Scientist: The target is the PrcB C-terminal domain-containing protein from Sediminicola luteus, possibly just one domain of it: MTACPSQKTVLNMQNDSTRPQLLTKLVCDQYGGPSDAQILIIEEESALKTFFTGVNKMRKPGIGIPNVDFSKEMIVVQCNGEKNGPAQVSLEVDEMNADEIILVQKERKTEAMGVTVMTQSFCVYKMPKTKRQIRFEKLP

The starting design is a 67-residue minibinder: GLVAEVEIPVKVDGKPGIVKVRVLRDKYNPNLVEIIYINEDGKIVLRIWMNLSEEELRKLIAFLRSQ

Computed backbone of the complex, before any changes:
């Protein structure tokens, strides 16, 4: 074991037990999202309702709108736009410090051979409300 | 980095607000755009991040100004 004890002692804020899950996935679907790729940050209920009105336009029954306390939380929506085939995409925290949260889109390649179905997928996440600046690596 | 920013007065549901359109260009995201809706109370309601071509950006700004 070559880990330096002094470095672990100095990392009084980077102990393993102090890495809370920042993003909580609430709902994902392959259909109903906007046709253009985009990421939304929603900070009020009215915008969340508007998003799900769009998602549910052609859907019966509609997808339930998640219960969110916007005094403490906010919503991040990853919208992949129109794609040929199912999207295997997740949003993850790449880096976090006192001033910034950097989010990254992870795309998982599937065997996609011969897939002809068009999708407009999206995923809705919640996270704690933050004064940190949110930034994104490589938008779709 | 931030290349340009425009504030456009708008009305949403009959109430005044502001849309900020921010161009955030770098070598790998030459057309990165952030669109921020700020309501009449000065609070950010929604932020949108997307890649827009210069033509798409011009059309967006023209559309917002016509509202």
């Amino acid at each position: 074991m070559t880990a330096c004890p002094s470095q672990k002692t100095v990392l009084n804020m980077q102990n393993d037990s102090t890495r809370p899950q920042l993003l909580t996935k609430l709902v994902c679907d392959q259909y109903g999202g906007p046709s253009d790729a985009q990421i939304l940050i929603i900070e009020e209920e009215s915008a969340l309702k508007t998003f799900f009105t769009g998602v549910n336009k052609m859907r019966k029954p509609g997808i339930g709108i998640p219960n969110v306390d916007f005094s403490k939380e906010m919503i991040v929506v990853q919208c992949n736009g129109e794609k040929n085939g199912p999207a295997q995409v997740s949003l993850e925290v790449d880096e976090m410090n006192a001033d910034e949260i950097i989010l990254v889109q992870k795309e998982r390649k599937t065997e996609a051979m011969g897939v002809t179905v068009m999708t407009q997928s999206f995923c809705v996440y919640k996270m704690p409300k933050t004064k940190r600046q949110i930034r994104f690596e490589k938008l779709p | 980095g931030l290349v340009a920013e425009v504030e456009i007065p708008v009305k949403v549901d009959g109430k005044p607000g502001i849309v900020k359109v921010r161009v955030l260009r770098d070598k790998y995201n030459p057309n990165l755009v952030e669109i921020i809706y700020i309501n009449e109370d000065g609070k950010i309601v929604l932020r949108i991040w997307m890649n827009l071509s210069e033509e798409e950006l011009r059309k967006l700004i023209a559309f917002l100004r016509s509202q």

Where do they meet?

Colleague: The binder's fourth strand lies along the target's Gln38 to Glu44 stretch. Binder Val45, Arg47 and Trp49 form backbone hydrogen bonds with target Glu43, Ile41 and Ile39, respectively, much as neighboring strands do in a sheet. The target's Phe136 and Leu139 also contribute. All structures and outcomes here come from computation, not experiment.

Scientist: The first trial changes the binder's valine 12 to lysine, in the first strand. What happens?

Colleague: It is a predicted gain, and this becomes the working design. Neither residue keeps a steady hold on the target, so the contacts don't explain why.

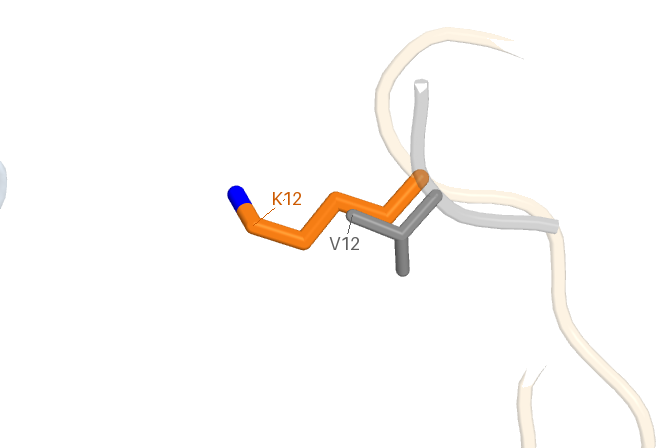
Valine 12 to lysine, with the old side chain gray and the new one orange; target residues, blue in these close-ups, are too distant to appear. In every panel, a dashed line is a polar contact in that particular model; a bond that most other predictions lack is treated as absent in the text.

Scientist: What about asparagine 29 to leucine, in a loop?

Colleague: The calculation disfavors it. Asn29 hydrogen-bonds to the backbone of target Phe136 and Leu139, which a leucine side chain cannot do. Leu29 rests against target Glu137 instead, and binder Leu32 loses its contact with Leu139.

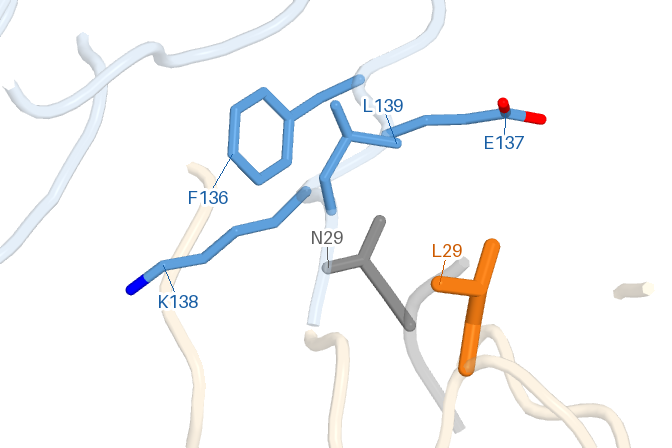
Asparagine 29 to leucine, beside target Phe136, Glu137, Lys138 and Leu139.

Scientist: And arginine 47 to histidine with isoleucine 48 to threonine, both in the fourth strand?

Colleague: A large predicted loss. Arg47 lies against target Ile41 and forms a salt bridge with Glu43, while Ile48 packs against target Gln38 and Leu40. The variant cannot be placed reliably. Histidine's shorter reach or threonine's smaller nonpolar surface could be responsible.

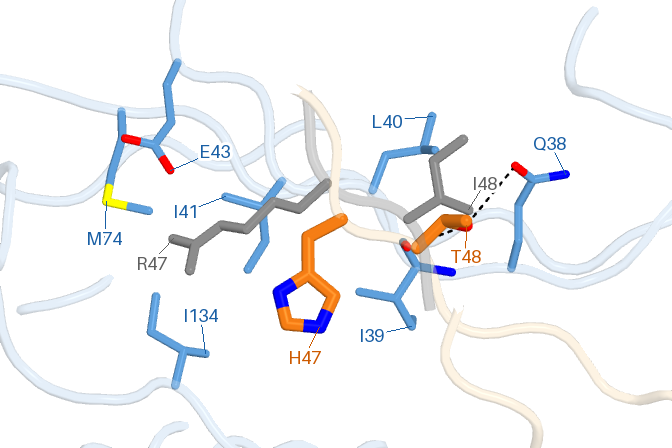
Arginine 47 to histidine and isoleucine 48 to threonine, near target Gln38, Leu40, Ile41 and Glu43.

Scientist: How does valine 45 to leucine fare, on the same strand?

Colleague: Predicted binding is reduced. Leucine still touches target Glu44, but the backbone hydrogen bond with Glu43 disappears. Valine's branching near the backbone suits strands, so leucine may hold this end less well.

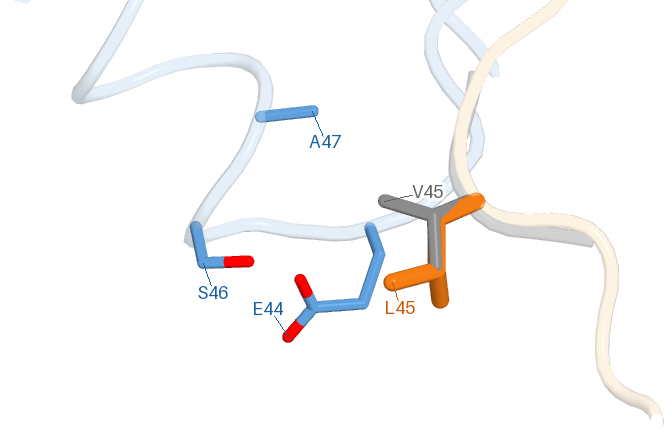
Valine 45 to leucine, with target Glu44, Ser46 and Ala47.

Scientist: Suppose leucine 46 goes to serine and asparagine 51 to methionine.

Colleague: That is expected to hurt badly. Leu46 sits against target Leu40 and Ile42, whereas small, polar serine only grazes that area. Met51 also gives up Asn51's faint contact with target Leu139. Lost hydrophobic packing is a plausible cause, though the pair isn't separated.

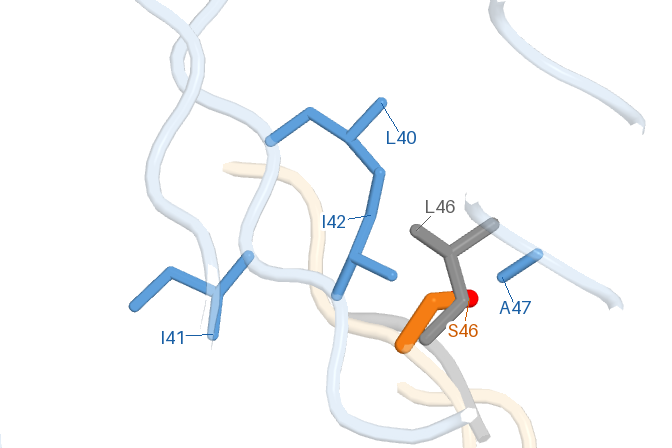
Leucine 46 to serine, facing target Leu40, Ile41, Ile42 and Ala47.

Scientist: And leucine 46 to methionine alone?

Colleague: It is disfavored by the calculation. Methionine keeps the contact with target Ile42 but loses Leu40. Both side chains are hydrophobic, so leucine's branched shape may simply fit better.

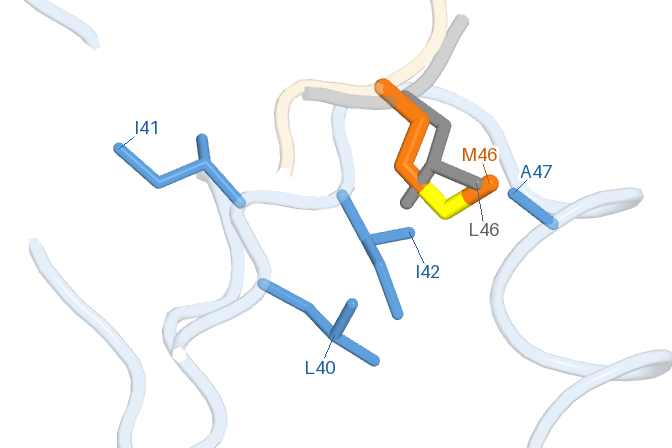
Leucine 46 to methionine, among target Leu40, Ile41, Ile42 and Ala47.

Scientist: What comes of valine 45 to methionine with isoleucine 48 to tryptophan?

Colleague: Predicted binding falls sharply. No dependable arrangement emerges to replace Val45's contacts with target Glu43 and Glu44, or Ile48's with Gln38 and Leu40. Two larger side chains may crowd the paired strands.

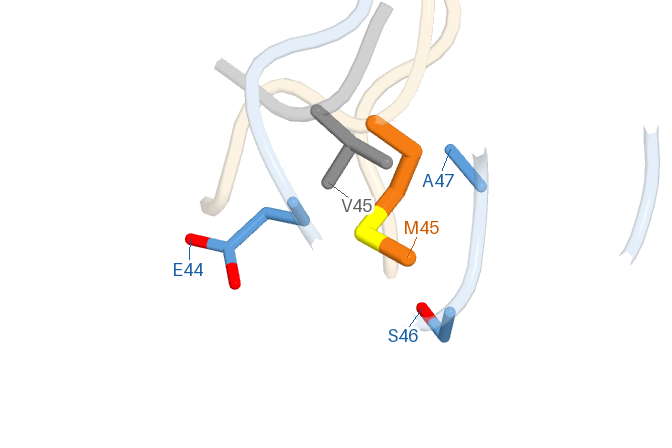
Valine 45 to methionine, near target Glu44, Ser46 and Ala47.

Scientist: This trial combines asparagine 39 to isoleucine, in a loop, with leucine 46 to methionine.

Colleague: The result is a predicted loss. Ile39 drops Asn39's light contact with target Glu44, and Met46 trades target Leu40 for Ala47. Binder Tyr28 also leaves target Glu137, and Asn29 loses its bond to Phe136. Met46 is already disfavored alone, so Ile39's share is unclear.

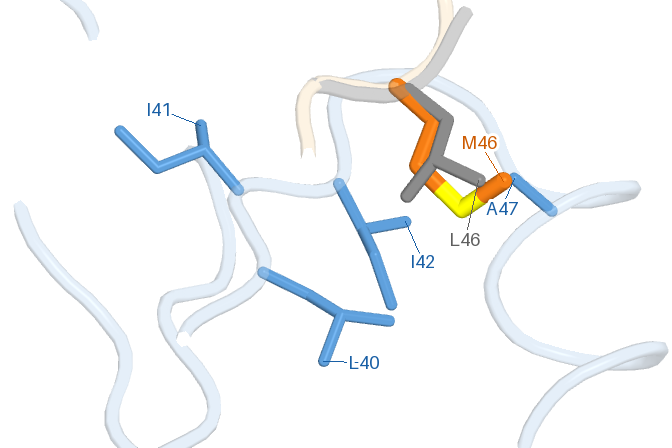
Leucine 46 to methionine, shown with target Leu40, Ile42 and Ala47.

Scientist: How about leucine 46 to serine with methionine 50 to aspartate?

Colleague: The calculation strongly disfavors them, and the binder's position becomes uncertain. Serine removes the bulk that meets target Leu40 and Ile42. Aspartate puts a short, charged group where Met50 lies against target Gln38, which could add to the cost.

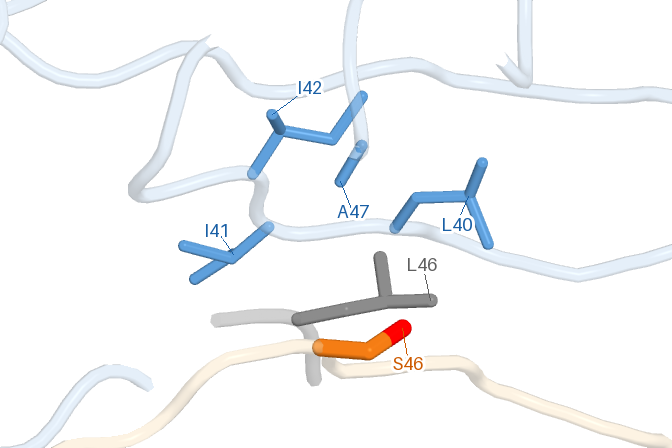
Leucine 46 to serine, overlaid on the earlier design's pose, by target Leu40 and Ile42.

Scientist: And tyrosine 28 to valine, in a loop, with arginine 47 to phenylalanine?

Colleague: Another large predicted loss, with no trustworthy model of the complex. Valine lacks the ring that Tyr28 lays against target Glu137, and phenylalanine cannot reproduce Arg47's salt bridge to target Glu43. Either could matter.

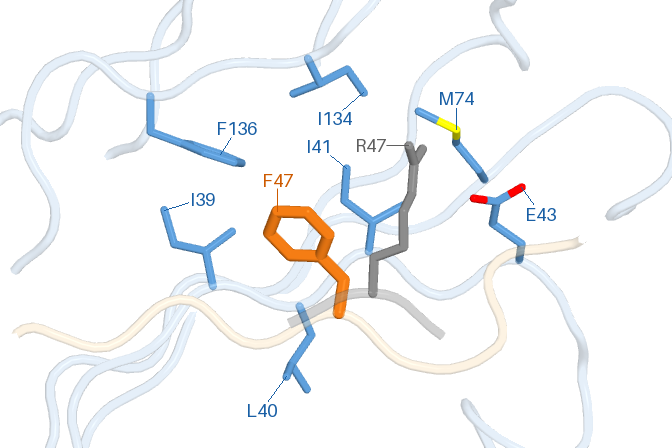
Arginine 47 to phenylalanine, overlaid on the earlier design's pose, near target Ile41, Glu43 and Ile134.

Scientist: What of tryptophan 49 to isoleucine with methionine 50 to glutamine, in the fourth strand?

Colleague: Predicted binding is improved, and both enter the working design. Ile49 keeps the backbone bond with target Ile39 and the contact with Phe136, but not tryptophan's packing against Ile41 and Leu139. Gln50 still meets target Gln38. Elsewhere, binder Tyr28, Asn29 and Leu46 lose contacts with target Glu137, Phe136 and Leu40, respectively. The contacts therefore don't explain the gain. Isoleucine's preference for strands, or a polar neighbor for Gln38, might contribute.

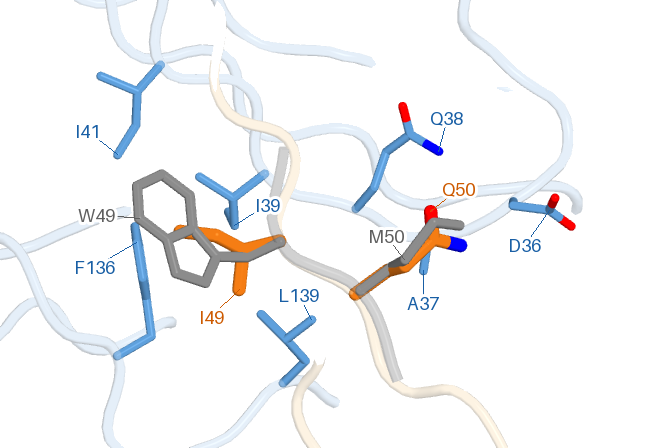
Tryptophan 49 to isoleucine and methionine 50 to glutamine, with target Gln38, Ile39, Ile41, Phe136 and Leu139.

Scientist: From there, what does valine 45 to serine do?

Colleague: Predicted binding is essentially unchanged, so valine stays. Serine preserves the backbone bond with target Glu43 and the contact with Glu44. Binder Asn39 gains a hydrogen bond to Glu44, and Ile49 reaches target Ile41. Position 45 apparently needn't be hydrophobic.

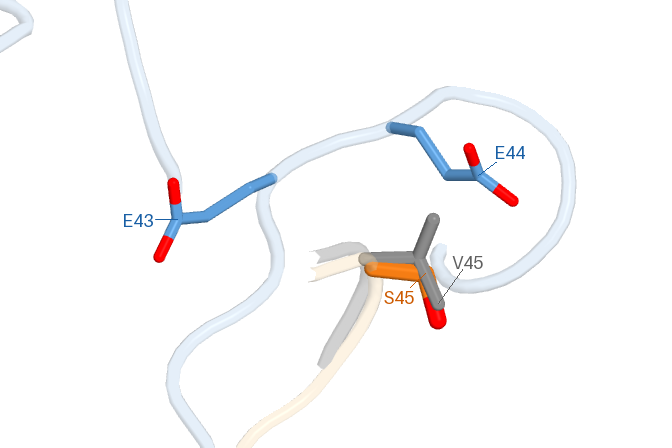
Valine 45 to serine, beside target Glu43 and Glu44.

Scientist: And valine 45 to proline with leucine 46 to alanine?

Colleague: They are expected to hurt. Pro45 retains the Glu43 backbone bond and Glu44 contact, and Ala46 skims target Leu40, Ile41, Ile42 and Ala47, as Leu46 now does. The contacts reveal little, but proline constrains a strand and alanine offers less nonpolar surface.

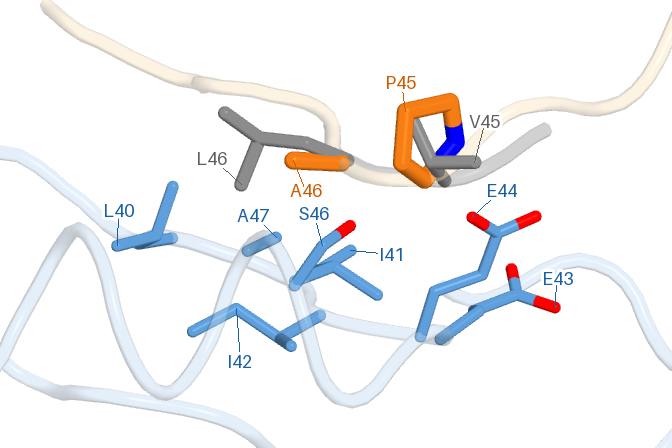
Valine 45 to proline and leucine 46 to alanine, along target Leu40 to Glu44.

Scientist: Does valine 23 to isoleucine, in the second strand, change anything?

Colleague: The calculation is about neutral, and it isn't kept. This is a conservative substitution, and neither residue steadily touches the target.

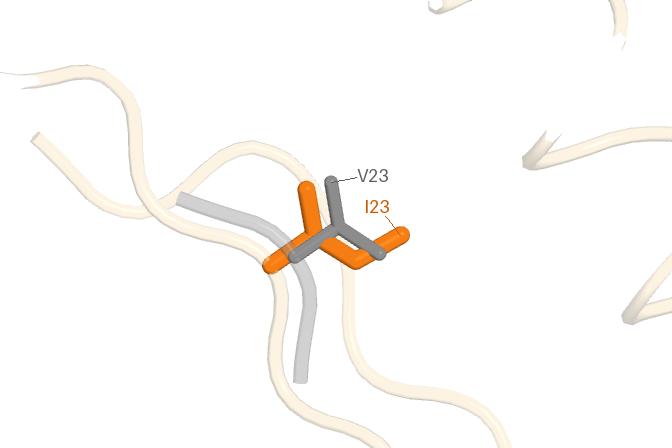
Valine 23 to isoleucine, with no target residue near enough to draw.

Scientist: Next is leucine 46 to glycine with asparagine 51 to isoleucine.

Colleague: Predicted binding is greatly reduced. Leu46 only brushes the target around Ile42, as Asn51 does at Leu139 and Pro140, yet the variant has no convincing placement. Glycine's flexibility may loosen the strand, though Ile51 could share the blame.

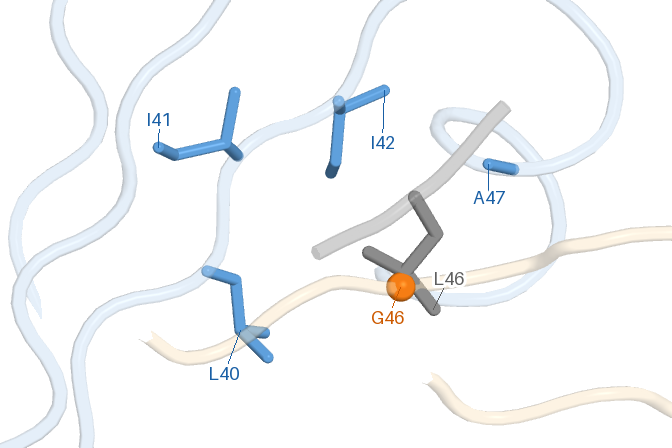
Leucine 46 to glycine, opposite target Leu40, Ile41, Ile42 and Ala47.

Scientist: What about isoleucine 48 to tryptophan with asparagine 51 to valine?

Colleague: The pair is heavily disfavored, and how it would dock is unresolved. Asn51's contacts are marginal, while Ile48 sits against target Gln38 and Leu40. Both variants with Trp48 fare very poorly, suggesting too little room for its rings, but neither tests it alone.

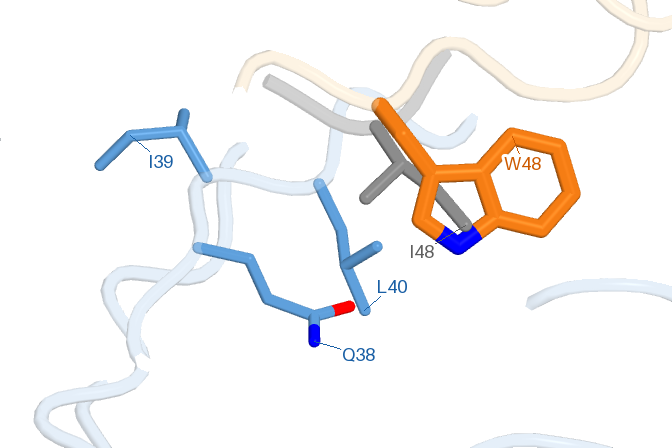
Isoleucine 48 to tryptophan, next to target Gln38, Ile39 and Leu40.

Scientist: And arginine 47 to methionine with asparagine 51 to methionine?

Colleague: That is a predicted loss. Met47 keeps the backbone bond and packing with target Ile41, while Met51 loses Asn51's light touch on Leu139 and Pro140. Removing a positive charge near target Glu43 might matter, although the working design shows no salt bridge there at this stage.

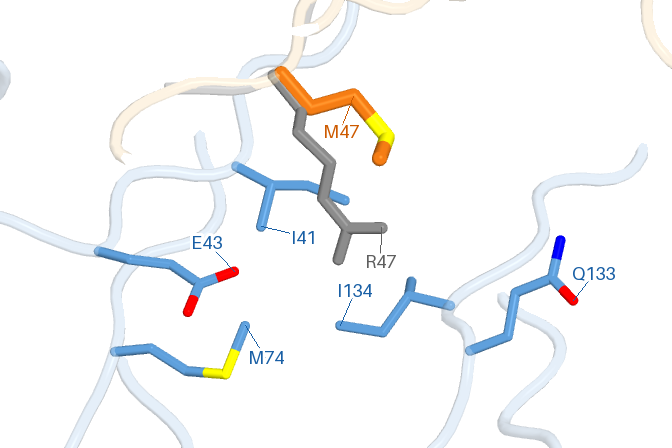
Arginine 47 to methionine, with target Ile41, Glu43, Met74 and Ile134.

Scientist: How do lysine 12 to tyrosine and valine 45 to histidine fare?

Colleague: Predicted binding stays about level, and neither is carried forward. Tyr12 loses Lys12's glancing contact with target Glu44. His45 gives up the Glu43 backbone bond, but hydrogen-bonds to Glu44 and packs against it and target Ser46 and Ala47. Binder Asn39 also bonds to Glu44, and Leu46 regains target Leu40. These changes may offset one another.

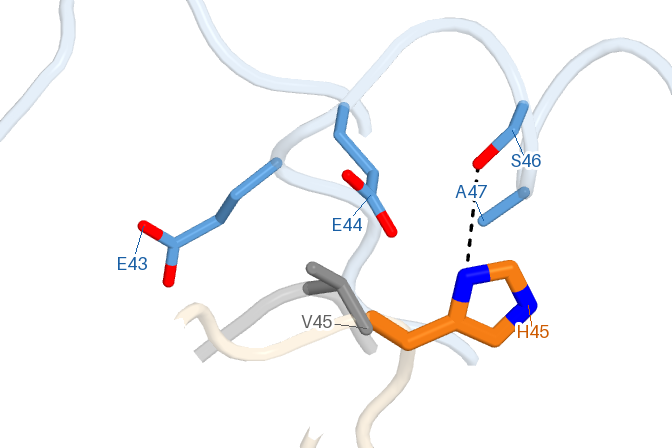
Valine 45 to histidine, among target Glu43, Glu44, Ser46 and Ala47.

Scientist: What about leucine 32 to glutamine, in the third strand, with lysine 43 to arginine, in a loop?

Colleague: The calculation favors them, and both join the working design. Gln32 exchanges leucine's packing against target Leu139 for a hydrogen bond to the Phe136 backbone. Arg43 forms a salt bridge with target Glu44, where Lys43 has no steady contact. Binder Asn39 also bonds to Glu44, and Ile44 meets target Glu43. Both new side chains plausibly supply polar partners, but the credit can't be divided.

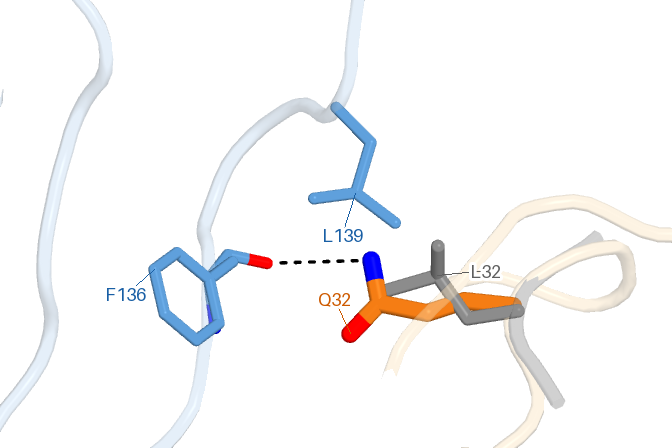
Leucine 32 to glutamine, beside target Phe136 and Leu139.

Scientist: Which design comes out best overall?

Colleague: The one carrying Lys12, Gln32, Arg43, Ile49 and Gln50: GLVAEVEIPVKKDGKPGIVKVRVLRDKYNPNQVEIIYINEDGRIVLRIIQNLSEEELRKLIAFLRSQ

Its predicted binding is much better than the starting design's, and its interface is modelled with confidence.

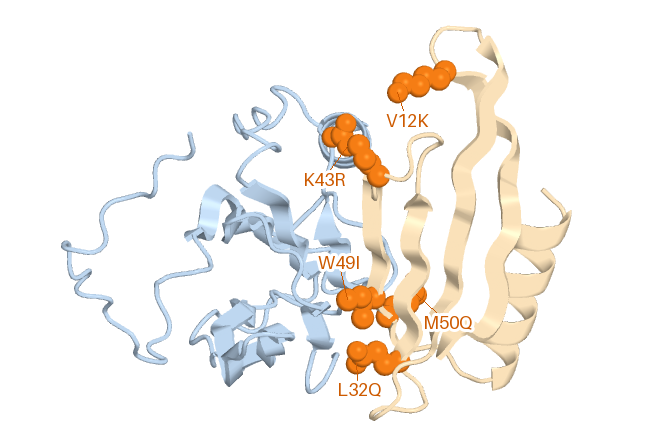
The final complex, with the target pale blue, the binder pale orange and the side chains that differ from the start as orange spheres.

Scientist: So what does this target want from a binder?

Colleague: The predictions favor a strand whose positions 45, 47 and 49 pair with the backbone of target Glu43, Ile41 and Ile39. Along it, they favor branched hydrophobic side chains: Leu46 against target Ile42, and Ile48 against Gln38 and Leu40. Arg47 lies on Ile41 and, in the final design, again forms its salt bridge with Glu43. Position 45 accepts valine or serine, and Ile49 with Gln50 is favored as a pair.

Around the strand, they favor polar partners: Arg43 and Asn39 for target Glu44, and Gln32 for the Phe136 backbone. They disfavor leucine at 29 or 45 and methionine at 46. Small residues at 46, tryptophan at 48 and replacements for Arg47 also look best avoided, although that evidence comes entirely from paired substitutions.